# A nanobody against a Bacteroidota TIGR02453 family protein

The nanobody covers a mixed surface on its target, a TIGR02453 family protein from Bacteroidota: an aromatic patch of strands and loops, bordered by lysines and a few acids. Structures and binding outcomes alike come from modeled interfaces, not measurements.

Target sequence: MDASNIIRFLNELRANNNKNWFDANRKWYEDVKSDFFEFSKKLIIGVSKFDSRINNPDIKDCTYRINRDIRFSNDKSPYKTHFGTFICPQGKKSGFGGYYFHIEPQGGDYLGNHLMAVGAYCPEKDELESIRTEIYDNPEKFIHALKQAKGFTFDESAKLKKNPKSYPADFKYIEYLKYKNYCIEKVLSEKDLQDPNLLEILLDNYKSAHAFNEIINKSIEYIKENA

Starting nanobody: QVQLVETGGGLVQPGGSLKLSCAASGSISDFNLLGWYRQAPGKQRELVATMDREGDTDSEDSVKGRFTISRDNAKNTVYLQMNSLKPEDTAVYYCNAIERGGWLGNYWGQGTQVTVSS

The predicted pose of the binder on its target:
């Protein structure tokens, strides 16, 4: 993957975010999109080797359109200034935890960073309680899975300071029950994206977080099966 | 992509009230979690209050009883009613909305300044 070309395209698109410029540079867009999609197909294949819940989904089911929905926005820029691939069981809208890869140069309005991430974003209320119950009942398994997840961290800003009501205040790992999202992330530098071994590095890191994601997905699956 | 725009911030004296509004460019009834965060100068952004899809709310102890999150689905607007304001509440306040099922469903507003000063 030529990350420098993708980043250069996204920077120029941000500076010239209008239909006329995009149409004049459509070949450049198609080239960087194709490059990102071919890399993402390799990610999907690699993830499928260690996560049996991933059944070789089509690339279009793991990626997003370039167009922004601007119907109610003050910012009428028609195009996104990022690329993303989300690899999860049963499609992007299933609610299962998955494996996320994101390219967004600084100055973008969405995440403002390149990153990789693993887990479930915004579980339903009953799913969230299922995850917390699993952590409470099997805390050492959860902590072990987190320690295996090479360099991933929670977003501490998405965490309440108060203790959850349903659990003893002296529970050793009470802090892990305070999250609203059960996802872990790792910021990537432009240098990381330019590494010739990027694919292998991403897959090794995703694999290191698989035990964490499996705990999350078993808890979500329990709710879906008993609904 | 959903856009969120906060309004209603400003300068207020201690003990005063403000009501923040967050207008969404799409239907807020489809979001799994609505939230208000704040960031004081030199501090990390912190979660203040949330509302889930069922309308259940949660808030930090420091604002409990003083701040109330609410919504109007017809106007696609989320509110934060802030009463009994204290100097410690001075911060930029951010609206957040999260769709289930994807990393690209996490939306943030630009923020609105609240200053509580004599």
């Amino acid at each position: 993957m030529d990350a420098s070309n993708i980043i250069r395209f996204l920077n120029e698109l941000r500076a010239n975010n209008n239909k006329n410029w995009f149409d004049a540079n459509r070949k450049w867009y198609e080239d960087v999109k194709s490059d990102f999609f071919e890399f993402s197909k390799k990610l999907i294949i690699g993830v499928s080797k260690f996560d049996s819940r991933i059944n070789n989904p089509d690339i279009k089911d793991c990626t997003y359109r370039i167009n922004r929905d601007i119907r109610f926005s003050n910012d009428k820029s028609p195009y996104k200034t990022h690329f993303g691939t989300f690899i999860c069981p049963q499609g992007k809208k299933s609610g299962f935890g998955g494996y996320y890869f994101h390219i967004e140069p600084q100055g973008g309005d969405y995440l403002g960073n390149h990153l990789m991430a693993v887990g479930a974003y915004c579980p339903e209320k009953d799913e969230l309680e299922s995850i917390r119950t699993e952590i409470y009942d099997n805390p050492e398994k959860f902590i072990h899975a987190l320690k295996q997840a090479k360099g991933f961290t929670f977003d501490e800003s998405a965490k309440l300071k108060k203790n959850p009501k349903s659990y003893p205040a002296d529970f050793k790992y009470i802090e892990y029950l305070k999250y609203k999202n059960y996802c872990i992330e790792k910021v990537l530098s432009e240098k990381d994206l330019q590494d010739p071994n990027l694919l292998e590095i991403l897959l090794d890191n995703y694999k290191s977080a698989h035990a964490f994601n499996e705990i999350i997905n078993k808890s979500i699956e329990y709710i879906k099966e008993n609904a | 992509q959903v856009q969120l725009v906060e309004t209603g911030g400003g300068l207020v004296q201690p003990g005063g009230s403000l009501k923040l509004s967050c207008a969404a460019s799409g239907s807020i009834s489809d979001f799994n979690l609505l939230g208000w965060y704040r960031q004081a100068p030199g501090k990390q952004r912190e979660l203040v209050a949330t509302m889930d899809r069922e309308g259940d709310t949660d808030s930090e102890d420091s604002v409990k009883g003083r701040f109330t999150i609410s919504r109007d689905n017809a106007k696609n607007t989320v509110y934060l009613q802030m009463n009994s304001l204290k100097p410690e509440d001075t911060a930029v306040y951010y609206c957040n909305a999260i769709e289930r099922g994807g990393w690209l469903g996490n939306y943030w507003g630009q923020g609105t300044q609240v200053t509580v000063s004599s």

Numbering runs sequentially along each chain, not by an antibody scheme. At the start, CDR3 lies on the aromatic patch, CDR1 meets target C122 and K180, and CDR2 pairs with charged residues. Each trial mutates the template, the best design so far.

## Trial 1: G105Q

Binder G105, in CDR3, only grazes target Y110. The G105Q variant shows a predicted loss of affinity. It has no reliable pose, so contacts cannot explain the result, though glutamine may be too long for this spot. The template stays.

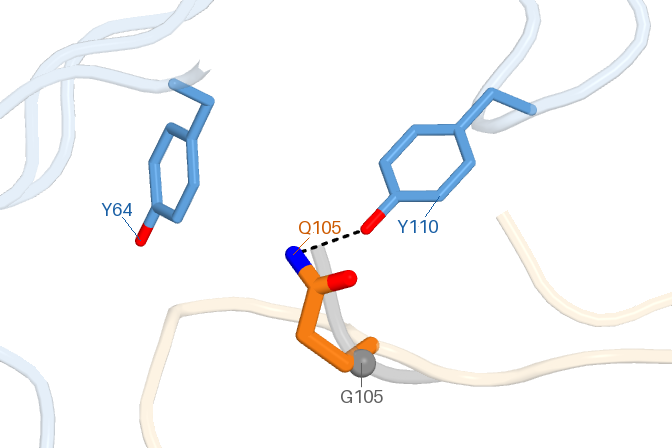
G105Q near target Y64 and Y110, with the old residue gray, the new one orange and the target blue. Here and below, any dashes link polar atoms that lie close in one sampled model; the discussion ignores those that don't recur across predictions.

## Trial 2: L104Q

Binder L104, in CDR3, rests against target Y64, H82, Y100 and Y110. Engineered into the template, L104Q is predicted to tighten binding. Glutamine keeps most of the packing and hydrogen-bonds to target H82 and Y100. These rings carry polar groups, which an amide probably satisfies better than leucine can. L104Q is carried forward.

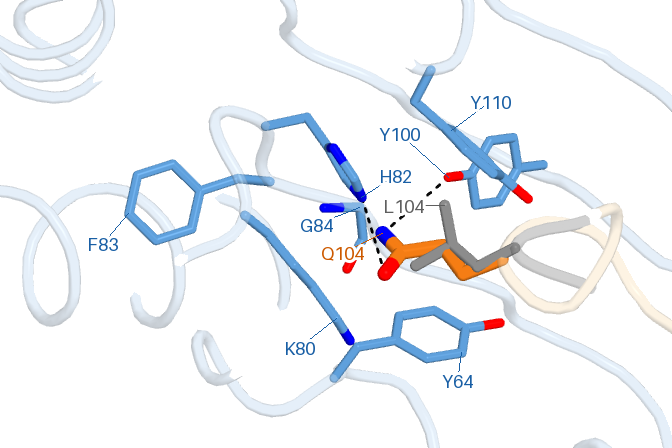
L104Q among target Y64, K80, H82, Y100 and Y110.

## Trial 3: I98Q

Binder I98, in CDR3, packs against target Y121 and C122. The I98Q variant's modeled grip is tighter than before. Glutamine retains that packing and adds a hydrogen bond to target N181, although binder L33 loses touch with C122. A neutral amide seems to suit this partly polar site. I98Q joins the template.

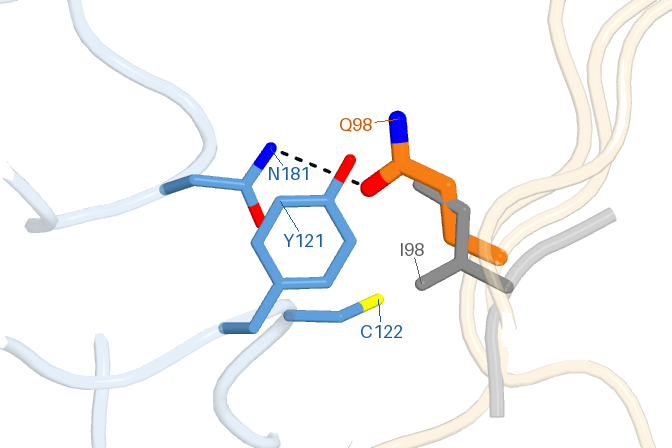
I98Q beside target Y121, C122 and N181.

## Trial 4: W103F

Binder W103, in CDR3, nestles among target F86, Y100, A117, Y121 and C183, its backbone hydrogen-bonded to Y110. W103F leaves predicted affinity about level. Phenylalanine gives up target Y121 but keeps the rest, suggesting that a smaller aromatic ring fills enough of the pocket. The template keeps tryptophan.

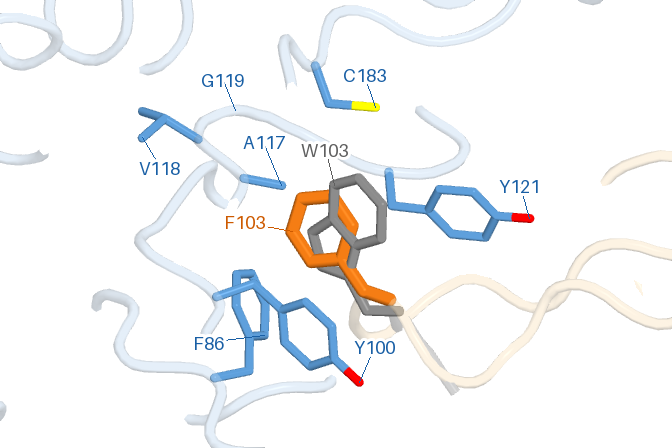
W103F among target F86, Y100, A117, Y121 and C183.

## Trial 5: Q98E

Binder Q98 lies against target Y121 and C122 and hydrogen-bonds to N181. Introducing Q98E is predicted to loosen binding sharply. Glutamate keeps those contacts and forms a salt bridge with target K180, but binder D58 loses its own bridge to that lysine. The new charge may pay to shed water while merely displacing an existing partner. Q98 stays.

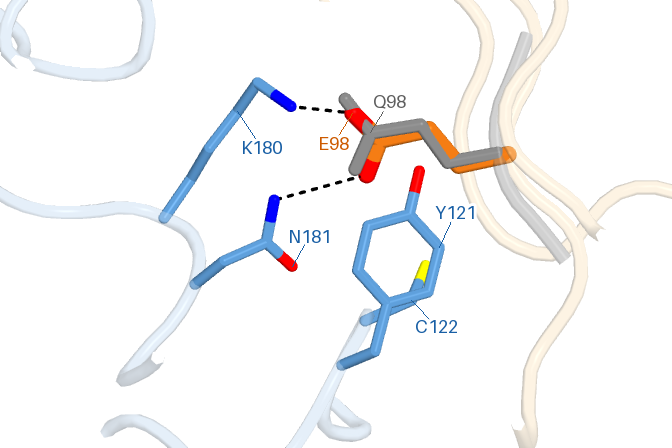
Q98E with target Y121, C122, K180 and N181.

## Trial 6: N32I/G105N

Binder N32, in CDR1, packs on target C122 and hydrogen-bonds to the backbone of C122 and P123. In the template, binder G105 makes a backbone hydrogen bond to target Y110. The N32I/G105N variant is predicted to grip more tightly.

I32 trades hydrogen bonds for packing on target C122 and E124, while N105 only brushes Y64 and Y110. In the binder framework, Q3 gains target D69 and V5 gains F72, though Q3 and R100 lose some other contacts. Better packing may explain the gain, but neither mutation can be credited alone. Both are carried forward.

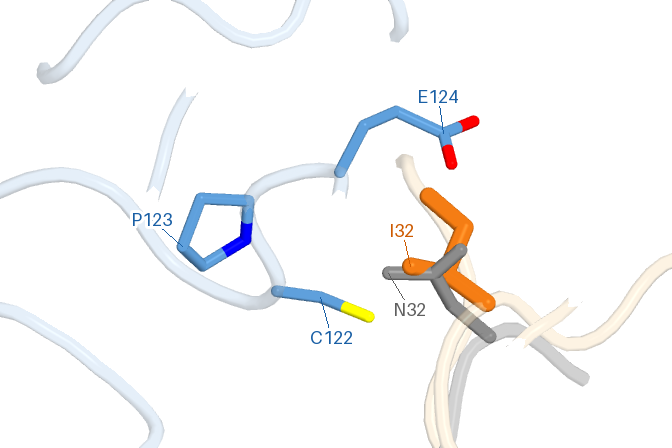
N32I beside target C122, P123 and E124.

## Trial 7: D56Q/G101D

Binder D56, in CDR2, forms a salt bridge with target K125. The backbone of binder G101, in CDR3, hydrogen-bonds to target Y64 and K92. D56Q/G101D gives a large predicted loss of affinity.

Q56 scarcely reaches target K125. D101 contacts Y64 and K92, but the backbone bonds are gone, as are binder S25's bonds to target D69 and R71 and W103's to E185. The lost charge pair, a disturbed loop or both could be responsible. The template stands.

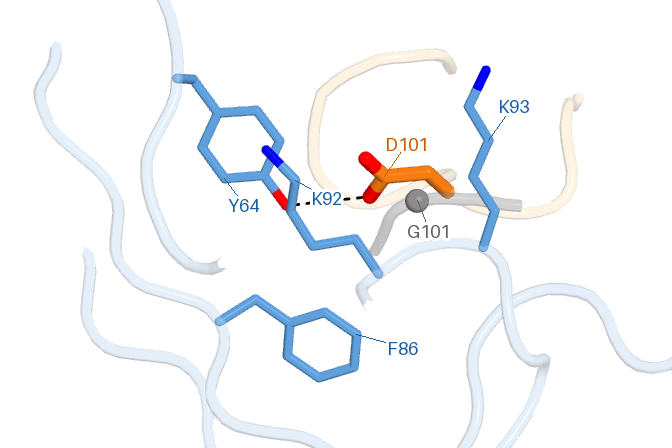
G101D near target Y64, F86, K92 and K93.

## Trial 8: D56N/G102H

Binder D56 pairs with target K125, and binder G102, in CDR3, lightly touches target Y64, F86, K92 and Y121. Together, D56N/G102H are predicted to weaken binding greatly.

Neutral N56 loses the salt bridge. The new histidine packs against target Y64, F86 and K92 and gains a backbone bond to K92, yet binder S25 again loses its hydrogen bonds and R100 leaves target K93. The ring may shift the binder, but its effect cannot be separated from the lost charge. Neither is kept.

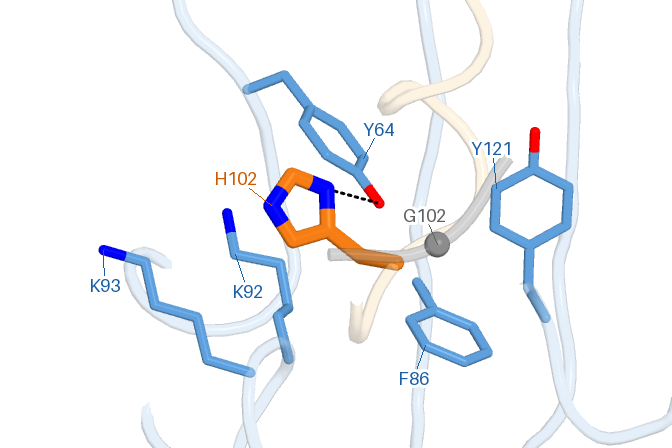
G102H among target Y64, F86, K92, K93 and Y121.

## Trial 9: S59D/G102L

Binder S59, in CDR2, hydrogen-bonds through its backbone to target K162, while G102 skims the aromatic patch. The modeled grip of S59D/G102L is far looser than before. No dependable pose emerges. Leucine may crowd the CDR3 turn, but S59D could also contribute. Both are dropped.

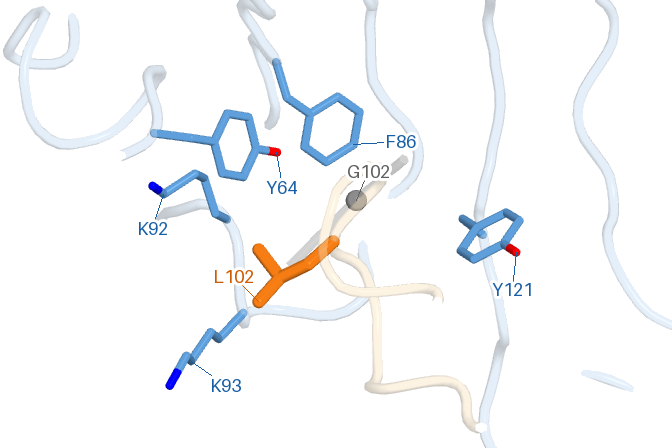
G102L near target Y64, F86, K92, K93 and Y121.

## Trial 10: L33E

Binder L33, in CDR1, packs against target K180. With L33E, predicted affinity falls steeply. The pose is too uncertain to read contacts from. Leucine may serve to cover the lysine's hydrocarbon stem, whose charge already has a partner in binder D58. L33 stays.

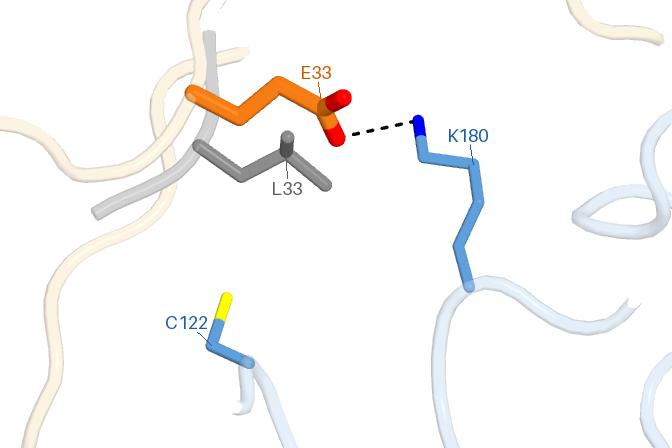
L33E beside target C122 and K180.

## Trial 11: G101W/G102I

Binder G101 makes backbone bonds to target Y64 and K92, and G102 sits lightly against the same area. Built into the template, G101W/G102I is predicted to loosen binding severely. The model finds no trustworthy pose. Bulky side chains plausibly cannot fit this close approach or adopt the backbone angles open to glycine. The glycines remain.

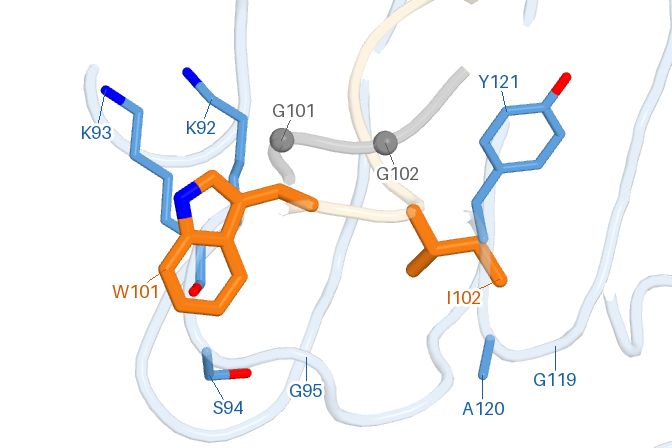
G101W/G102I laid onto the earlier design's pose, near target K92, K93, S94, G95 and Y121.

## Trial 12: R53K/W103I

Binder R53, in CDR2, forms a salt bridge with target E124. Binder W103 fills the aromatic pocket and hydrogen-bonds to target E185. The R53K/W103I variant's predicted grip is looser than the template's.

K53 finds no stable partner, though binder R100 picks up target E124. I103 keeps only its packing on target Y100 and its backbone bond to Y110. Since phenylalanine is tolerated here, isoleucine may underfill the pocket, but R53K could share the cost. Neither is kept.

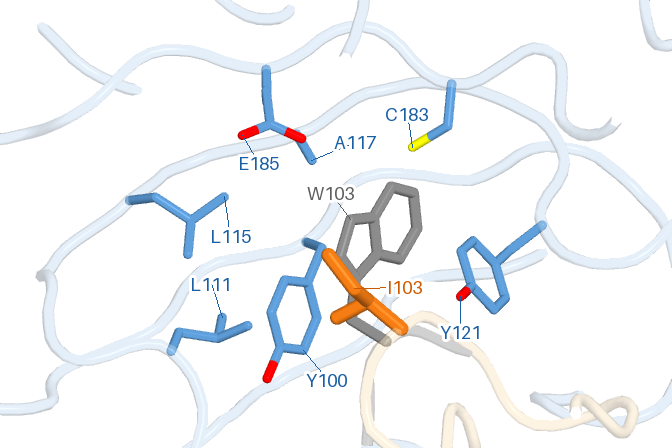
W103I among target Y100, A117, Y121, C183 and E185.

## Trial 13: G102S/Q104L

Binder G102 grazes the aromatic patch, while Q104 packs on target Y64 and H82 and hydrogen-bonds to K80, H82 and Y100. G102S/Q104L brings a large drop in predicted affinity.

S102 packs on target Y64. L104 makes hydrophobic contacts but cannot form the side-chain hydrogen bonds, and the framework contacts gained in trial 6 disappear. Trial 2 suggests that restoring leucine explains some of the loss, leaving serine's share unknown. The template is unchanged.

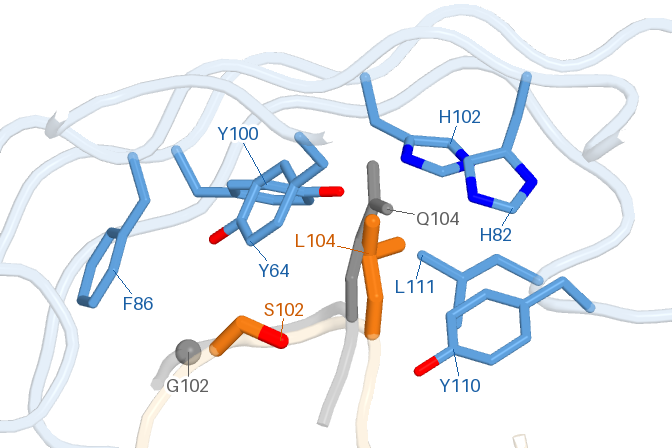
G102S/Q104L near target Y64, H82, F86, Y100 and Y110.

## Trial 14: G101Q

Binder G101 holds target Y64 and K92 through its backbone. The G101Q variant is predicted to grip far more loosely. Glutamine packs on target K93 instead, and the backbone bonds pass to binder G102 and W103. Binder W103 also loses target E185, and Q104 its packing on H82. This lone mutation suggests that a side chain here pushes the loop out of position. G101 stays.

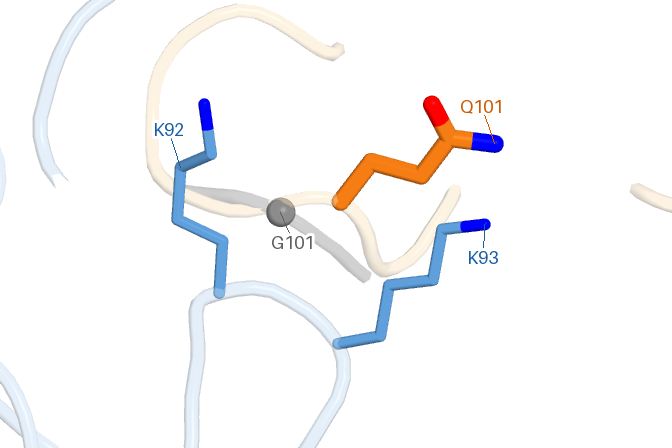
G101Q beside target K92 and K93.

## The final design

The best design comes from trial 6 and carries N32I/I98Q/L104Q/G105N. Its interface is confidently modeled, and its predicted binding is far better than the starting nanobody's.

Final sequence: QVQLVETGGGLVQPGGSLKLSCAASGSISDFILLGWYRQAPGKQRELVATMDREGDTDSEDSVKGRFTISRDNAKNTVYLQMNSLKPEDTAVYYCNAQERGGWQNNYWGQGTQVTVSS

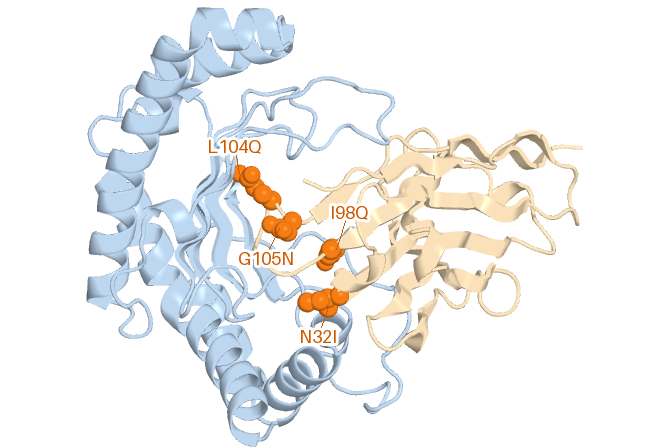
The final complex, with the target pale blue, the binder pale orange and side chains that differ from the start as orange spheres.

## What this target wants

The predictions favor an aromatic ring at binder position 103, in the pocket around target F86, Y100, A117 and C183. They favor neutral glutamines on either side: at 104 for target K80, H82 and Y100, and at 98 for target N181. Glycine is preferred at binder 101 and probably at 102, although 102 is never changed alone.

Around this core, the models favor leucine at binder 33 against target K180, and I32 with N105, supported only as a pair. Binder R53, D56 and D58 form salt bridges with target E124, K125 and K162/K180 respectively and look worth keeping, though none is tested in isolation.

The predictions argue against side chains in the glycine turn, glutamine at binder 105, and glutamate at binder 33 or 98, even with a target lysine close by.